A tryptophan on a β-strand, with a tyrosine two residues away and several glutamates nearby, marks the site where a nanobody is modelled against its target, a DUF6383 domain-containing protein from Bacteroidota.

Target sequence: MLGGSVVTSEVKISPTTGLSTLAAEGIYVWGERGEISIEIPDSASERTAHIYNVSGMLARTLSLQGTEGQVAVPAGIYIVRIGTAIEKVVVR

Starting nanobody: QVQLVETGGGLVQPGGSLRLSCTASGFTFSYGPMNWVRQAPGKGLEWLSRISGSGNSAKYADSVKGRFTISRDNAKNTLYLQMNSLQPDDTAVYFCARPGRGASYSDYGAYSWGQGTQVTVSS

The predicted pose of the binder on its target:
Amino acid sequence: MLGGSVVTSEVKISPTTGLSTLAAEGIYVWGERGEISIEIPDSASERTAHIYNVSGMLARTLSLQGTEGQVAVPAGIYIVRIGTAIEKVVVR
Amino acid sequence: QVQLVETGGGLVQPGGSLRLSCTASGFTFSYGPMNWVRQAPGKGLEWLSRISGSGNSAKYADSVKGRFTISRDNAKNTLYLQMNSLQPDDTAVYFCARPGRGASYSDYGAYSWGQGTQVTVSS
Repeated sequence: MLGGSVVTSEVKISPTTGLSTLAAEGIYVWGERGEISIEIPDSASERTAHIYNVSGMLARTLSLQGTEGQVAVPAGIYIVRIGTAIEKVVVR
Repeated sequence: QVQLVETGGGLVQPGGSLRLSCTASGFTFSYGPMNWVRQAPGKGLEWLSRISGSGNSAKYADSVKGRFTISRDNAKNTLYLQMNSLQPDDTAVYFCARPGRGASYSDYGAYSWGQGTQVTVSS
């Protein structure tokens, strides 16, 4: 899960958004201005998100105490991994 | 099929109030945030507010902060916007919208949209 191998090996070229919609019901990840927001269901066993930048480096880790969390990041493109969900997120 | 249907628009005088509703079907409503967005005549889309899936946190654009309140009733699959102190500049079509997973708040091509409800503020 380190570096660019997570980004390149786990993301199918054609259906990137399709990978996220079927993998994790109740896990929702989106970009806001200057931050990434994450929601998970109450029943989620995995509560730690790993956030990678376009270079494949880990930029942030967020451990959710409840069902919602946010983390400040510079504008850019990120890959967020939490449980079975892997999401490309644009932050402006 | 994801469906979002807005109701509650109408004609109101300046200083008046309206409550918009958005009924949702075709997805698990409590999973994920919901938004209100408006489009004034001849203008682009203006994001107004977002509420978390649980309803426990909300954000507002500066233009509506203090006047508008977003809420949701997950048992009724319904999103609300209470609009107070309405002014002519609030005249617009109001949409509820569900962001796509992984979308930024401004990537409206990745959202699901309702048909909108017209709000007209005029003396």

All structures and binding effects are computed, not measured. Numbering is sequential along each chain and follows no antibody scheme.

At the start, the binder's CDR1 lies against target Tyr28 and Trp30, its CDR2 meets a group of glutamates, and its CDR3 pairs backbone to backbone with target Val29 and Gly31.

Trial 1 puts serine in place of Pro33, a CDR1 residue resting on target Tyr28 and Trp30. From what the model says, the change likely diminishes binding greatly, and it is dropped. The variant has no reliable pose. A small polar side chain may be a poor substitute for a rigid, nonpolar ring against two aromatics.

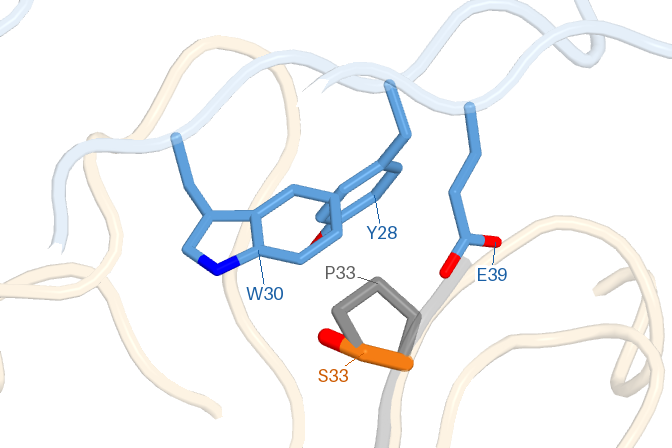
Serine (orange) in place of Pro33 (gray), overlaid on the earlier pose, with target Tyr28, Trp30 and Glu39 in blue. Here and below, any dashes link polar atoms that lie close in one sampled model; the discussion ignores those that don't recur across predictions.

Trial 2 puts leucine in place of Pro99, a CDR3 residue that only grazes target Tyr28. What this does, in the prediction, is boost binding substantially, and the change is carried forward. Leu99 packs against target Trp30 and hydrogen-bonds through its backbone to Tyr28. Binder Arg98, Gly102 and Ser104 also gain contacts with target Tyr28, Val90 and Arg92, respectively. Leucine offers longer hydrophobic reach and a backbone NH that proline lacks, which may help the whole loop settle.

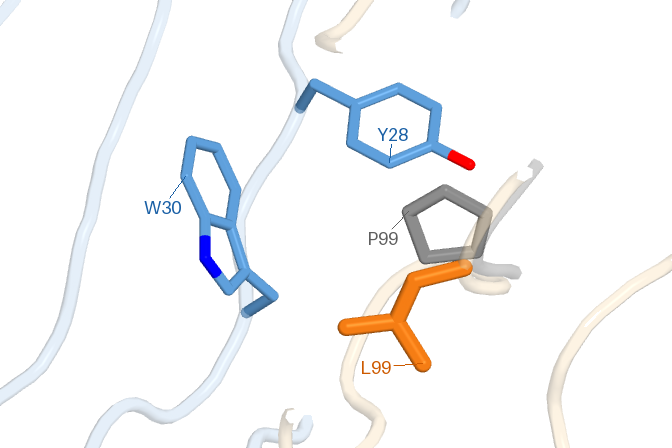
Leucine in place of Pro99, with target Tyr28 and Trp30.

Trial 3 tests histidine in place of Tyr105, which in CDR3 pairs with the backbone of target Gly31 and lies against Glu32 and Arg33. The variant's predicted affinity sinks far below that of the best design so far, so tyrosine stays. Histidine keeps the first two contacts but loses target Arg33, and the pose shifts. The larger ring probably suits the arginine better.

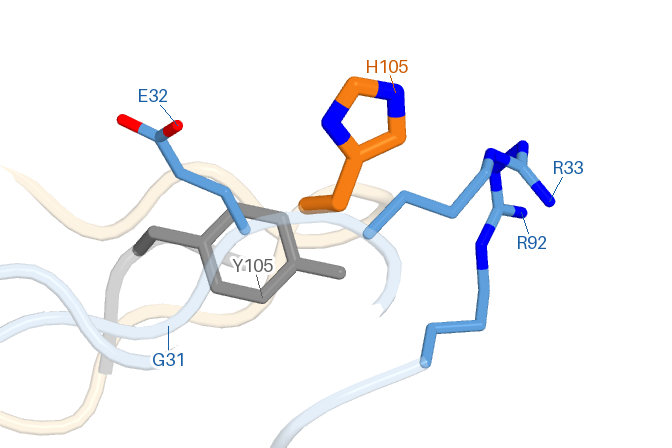
Histidine in place of Tyr105, the earlier binder overlaid on the new pose, with target Gly31, Glu32 and Arg33.

For trial 4, consider arginine in place of Gly53, whose CDR2 backbone hydrogen-bonds to target Glu39. Relative to the best design so far, computed affinity is sharply lowered, and glycine stays. Arginine retains that bond and adds one to the backbone of target Gly26, but the pose moves, and binder Ser52, Arg98 and Arg101 lose contacts. Accommodating the long side chain seems to cost more than it gains.

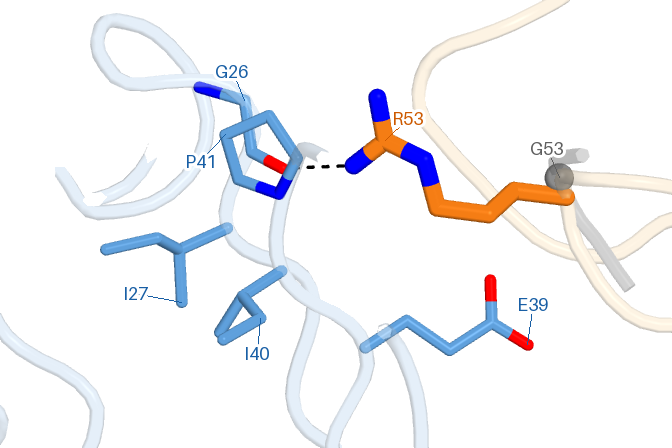
Arginine in place of Gly53, with target Gly26, Glu39 and Pro41.

Trial 5 puts glutamate in place of Gly102, which joins CDR3 to the backbones of target Val29 and Val90. According to the model, this likely weakens binding severely, and it is discarded. No dependable pose emerges. A residue held so close to two strands probably has little room for a side chain, especially a charged one.

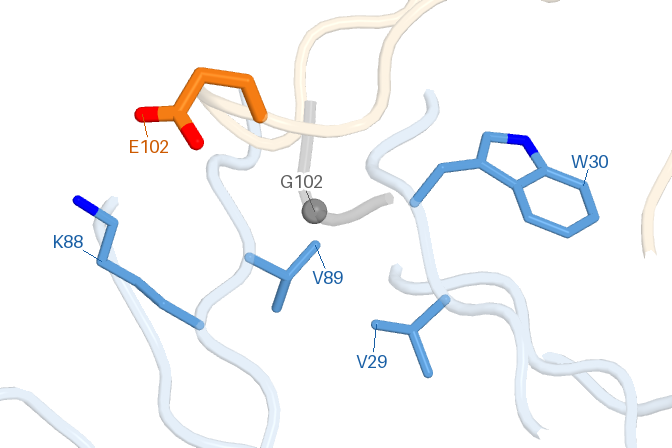
Glutamate in place of Gly102, overlaid on the earlier pose, with target Val29, Trp30, Lys88 and Val89.

Trial 6 tests glutamate in place of Gly100, a CDR3 residue in marginal contact with target Tyr28. What this does, basically, is leave predicted binding as it was, and it is not adopted. Glutamate also just brushes the tyrosine, apparently finding no partner for its charge.

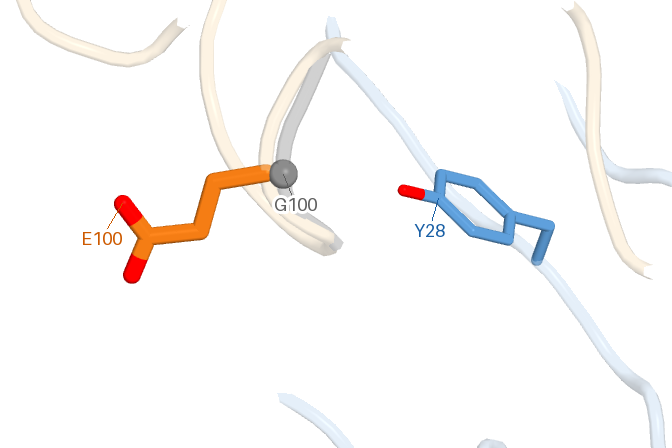
Glutamate in place of Gly100, with target Tyr28.

Trial 7 puts glycine in place of Ser106, a CDR3 residue that now scarcely reaches target Arg92. The variant's modelled affinity falls far below that of the best design so far, and serine remains. Glycine makes no lasting target contact, but losing so faint a touch does not explain the drop. Added loop flexibility is one possibility.

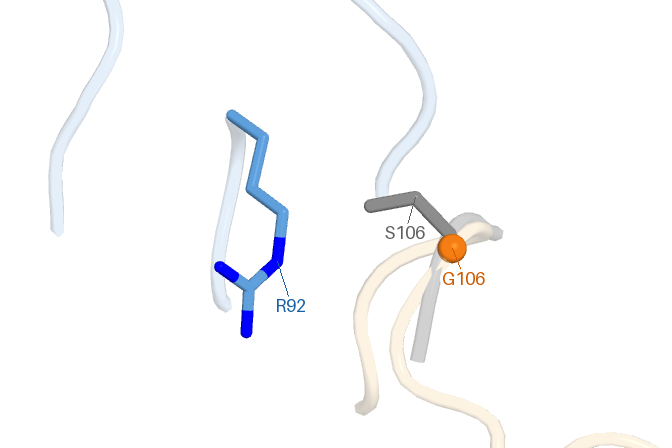
Glycine in place of Ser106, with target Arg92.

For trial 8, consider alanine in place of Gly100, again at the fringe of target Tyr28. Relative to the best design so far, expected affinity is essentially neither raised nor lowered, and glycine is kept. Alanine makes the same glancing contact, so this position seems tolerant but contributes little.

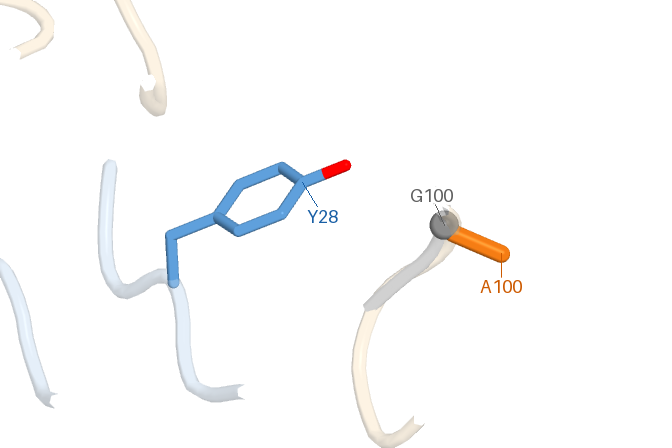
Alanine in place of Gly100, with target Tyr28.

Trial 9 tests phenylalanine in place of Gly53, the CDR2 residue whose backbone bonds to target Glu39. From what the model says, this likely diminishes binding greatly, and it is set aside. The variant cannot be placed with confidence. With two chemically different large residues both disfavored here, lack of space is the simplest inference.

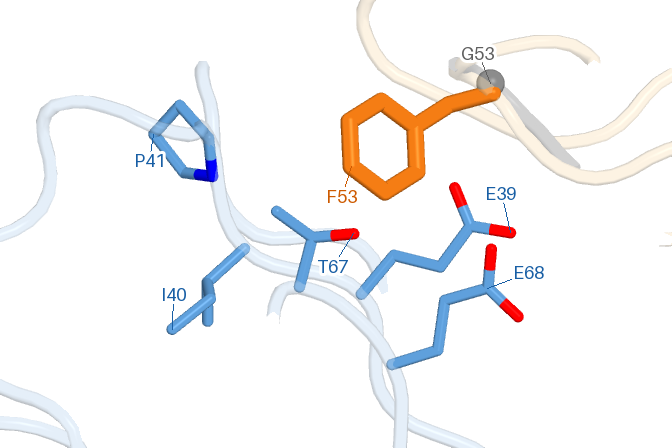
Phenylalanine in place of Gly53, overlaid on the earlier pose, with target Glu39, Pro41 and Glu68.

Trial 10 puts leucine in place of Ser52, a CDR2 residue that touches and hydrogen-bonds to target Glu68. Its predicted effect is to boost binding, and it is carried forward. Leu52 spans target Trp30, Glu39 and Glu68. Hydrogen bonds from binder positions 52 and 57 to that last glutamate disappear, while binder Ser54 gains a backbone bond to target Glu39 and binder Lys59 packs against target Glu32. Covering the tryptophan plausibly outweighs the lost polar bonds.

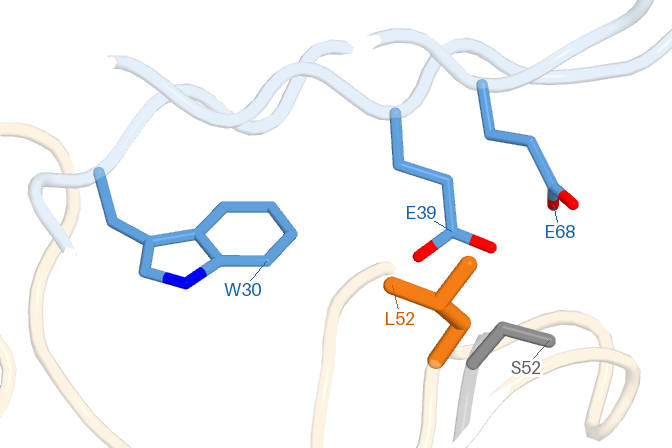
Leucine in place of Ser52, with target Trp30, Glu39 and Glu68.

Trial 11 combines valine in place of Pro33 with histidine in place of Arg50. The CDR1 proline sits on target Tyr28 and Trp30, and the CDR2 arginine forms a salt bridge with target Glu32. The variant's computed affinity sinks far below that of the best design so far, and neither change is kept. No trustworthy pose results. Disturbed aromatic packing, a lost charge pair or both could be responsible.

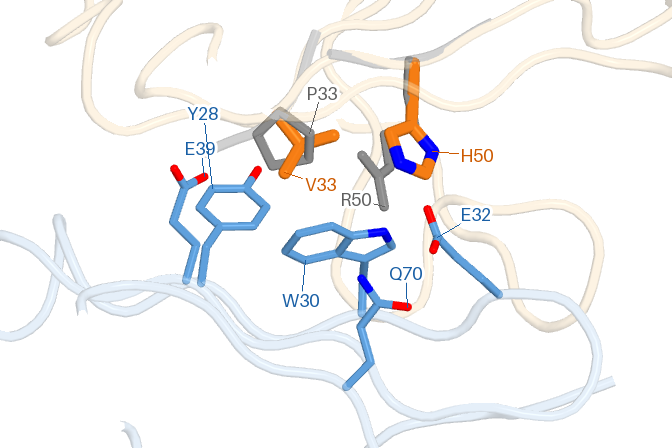
Valine in place of Pro33 and histidine in place of Arg50, overlaid on the earlier pose, with target Tyr28, Trp30 and Glu32.

For trial 12, consider histidine in place of Arg98, a CDR3 residue lying against target Tyr28. Relative to the best design so far, predicted affinity is much lower, so arginine stays. Histidine still touches the tyrosine, and binder Tyr31 gains contact with target Pro41, but binder Leu99 loses its backbone bond to target Tyr28. Arginine may help hold its neighbor in position.

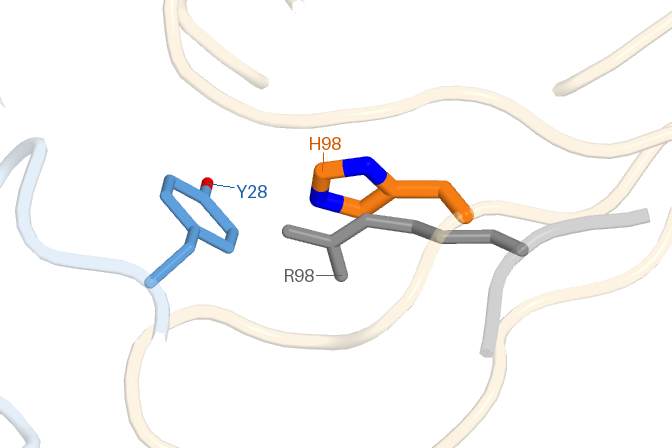
Histidine in place of Arg98, with target Tyr28.

Trial 13 pairs glutamate in place of Ser106 with glycine in place of Ala110, both in CDR3. The serine grazes target Arg92, and the alanine has no persistent target contact. The model suggests that the pair likely has little effect on binding, and it is not adopted. Binder Glu106 and Asp107 form salt bridges with target Arg33 and Arg92, respectively, while binder Lys59 and Ser104 lose some packing and Gly110 stays uninvolved. The gains and losses may cancel, and salt bridges exposed to water often add little.

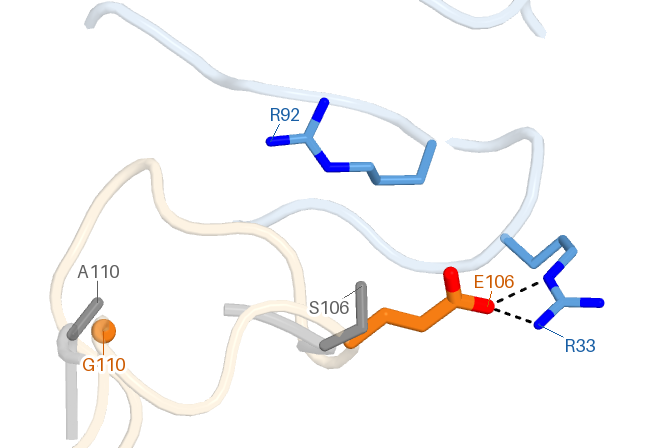
Glutamate in place of Ser106 and glycine in place of Ala110, with target Arg33 and Arg92.

Trial 14 puts aspartate in place of Asn56, a CDR2 residue that lightly touches target Glu68. What this does is reduce predicted binding steeply, and it is dropped. The pose is too uncertain to read contacts from, but repulsion between the new negative charge and the glutamate is a reasonable guess.

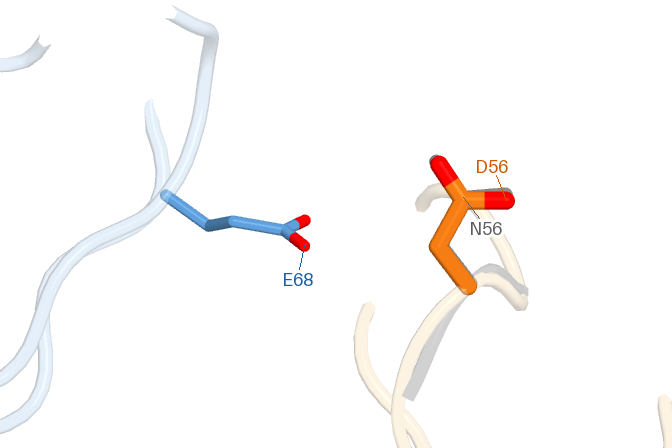
Aspartate in place of Asn56, overlaid on the earlier pose, with target Glu68.

Trial 15 combines aspartate in place of Ser104 with serine in place of Ala110. Of these CDR3 residues, Ser104 rests on target Val90 and Arg92, while Ala110 makes no stable contact. The variant's predicted affinity rises above that of the best design so far, and both changes are carried forward. Asp104 packs against target Gly31, Val91 and Arg92 and hydrogen-bonds to the arginine's backbone. Binder framework residues Trp47 and Tyr60 now reach target Arg33, though binder Lys59 loses its packing on target Glu32. Ser110 has no steady contact, but it could act through loop shape, so the gain belongs to the pair.

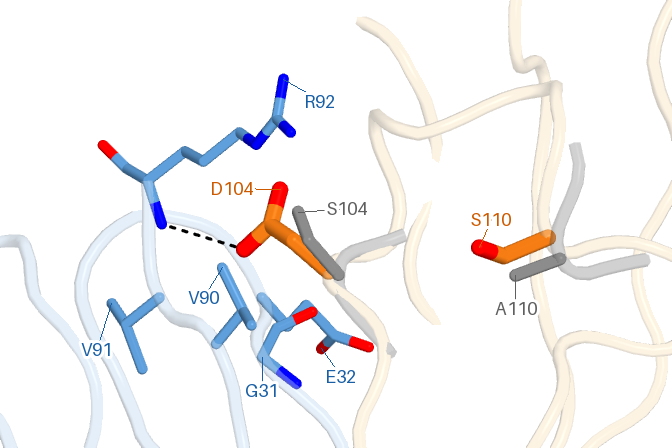
Aspartate in place of Ser104 and serine in place of Ala110, with target Gly31, Val90, Val91 and Arg92.

For trial 16, consider tryptophan in place of Arg50, the CDR2 salt-bridge partner of target Glu32. Relative to the best design so far, modelled affinity is greatly lowered, and arginine remains. Tryptophan touches and hydrogen-bonds to the glutamate, but both framework contacts with target Arg33 vanish, as does the contact of binder Asp104 with target Val91. The position probably needs a positive charge, and the bulky ring may also unsettle its surroundings.

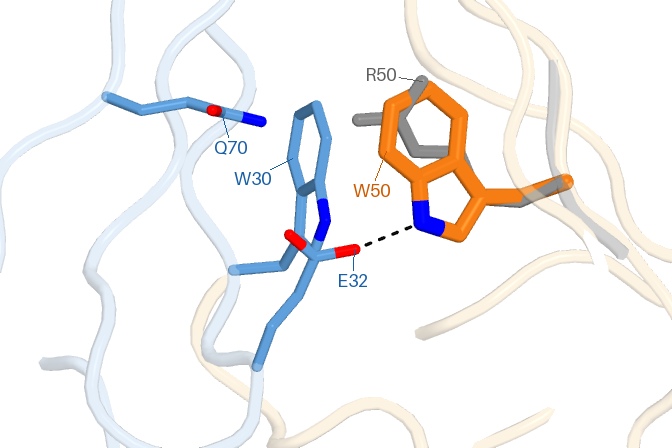
Tryptophan in place of Arg50, with target Trp30, Glu32 and Gln70.

Trial 17 puts glycine in place of Asp104, the CDR3 residue engaging target Gly31, Val91 and Arg92. From what the model says, this likely diminishes binding by a wide margin, so aspartate stays. Glycine only skims target Gly31 and Val90, and the framework again loses target Arg33. A side chain here appears to brace the interface, although this comparison does not separate aspartate from the original serine.

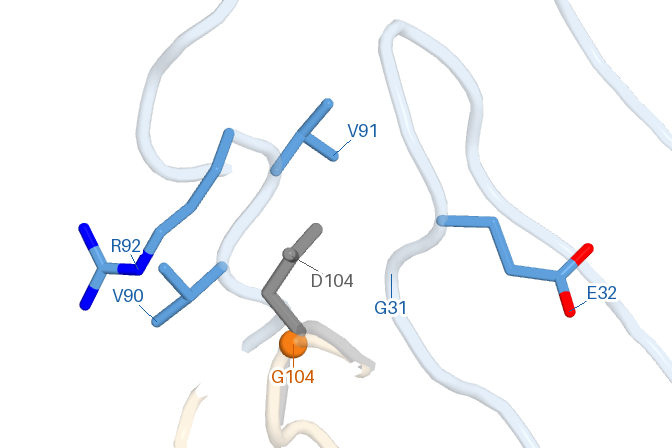
Glycine in place of Asp104, with target Gly31, Val90, Val91 and Arg92.

The best design overall comes from trial 15, with leucine in place of both Ser52 and Pro99, aspartate in place of Ser104 and serine in place of Ala110. Its interface is modelled with confidence, and its predicted binding far exceeds that of the starting nanobody.

Final nanobody: QVQLVETGGGLVQPGGSLRLSCTASGFTFSYGPMNWVRQAPGKGLEWLSRILGSGNSAKYADSVKGRFTISRDNAKNTLYLQMNSLQPDDTAVYFCARLGRGADYSDYGSYSWGQGTQVTVSS

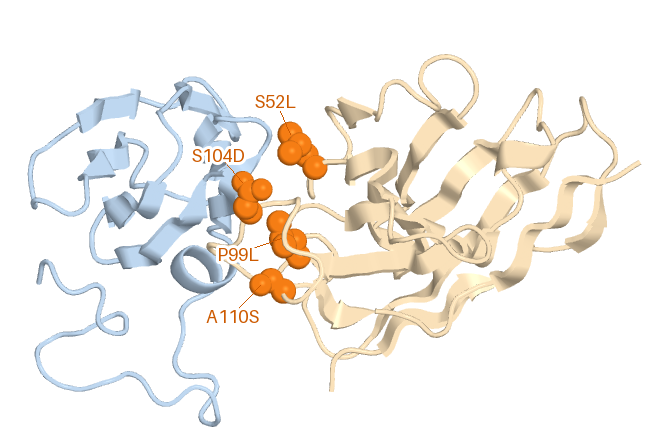
The final complex, with the target pale blue, the binder pale orange and the changed side chains as orange spheres.

The predictions favor a binder that covers target Trp30 with nonpolar side chains, here Pro33, Leu52 and Leu99, and sets Arg98 against target Tyr28. They favor a CDR3 whose backbone pairs with target Val29, Gly31 and Val90, with glycine at binder position 102, tyrosine at 105 and a short polar side chain at 104, best seen as aspartate together with Ser110. Toward the target's glutamates, the favored CDR2 retains positive Arg50 and Lys59, compact Gly53 and neutral Asn56.

The binder changes they disfavor are bulk at 53, glutamate at 102, negative charge at 56, glycine at 104 or 106, serine at 33, tryptophan at 50 and histidine at 98 or 105. Position 100 accepts alanine or glutamate without predicted benefit, and extra salt bridges to the target's arginines do not guarantee a gain.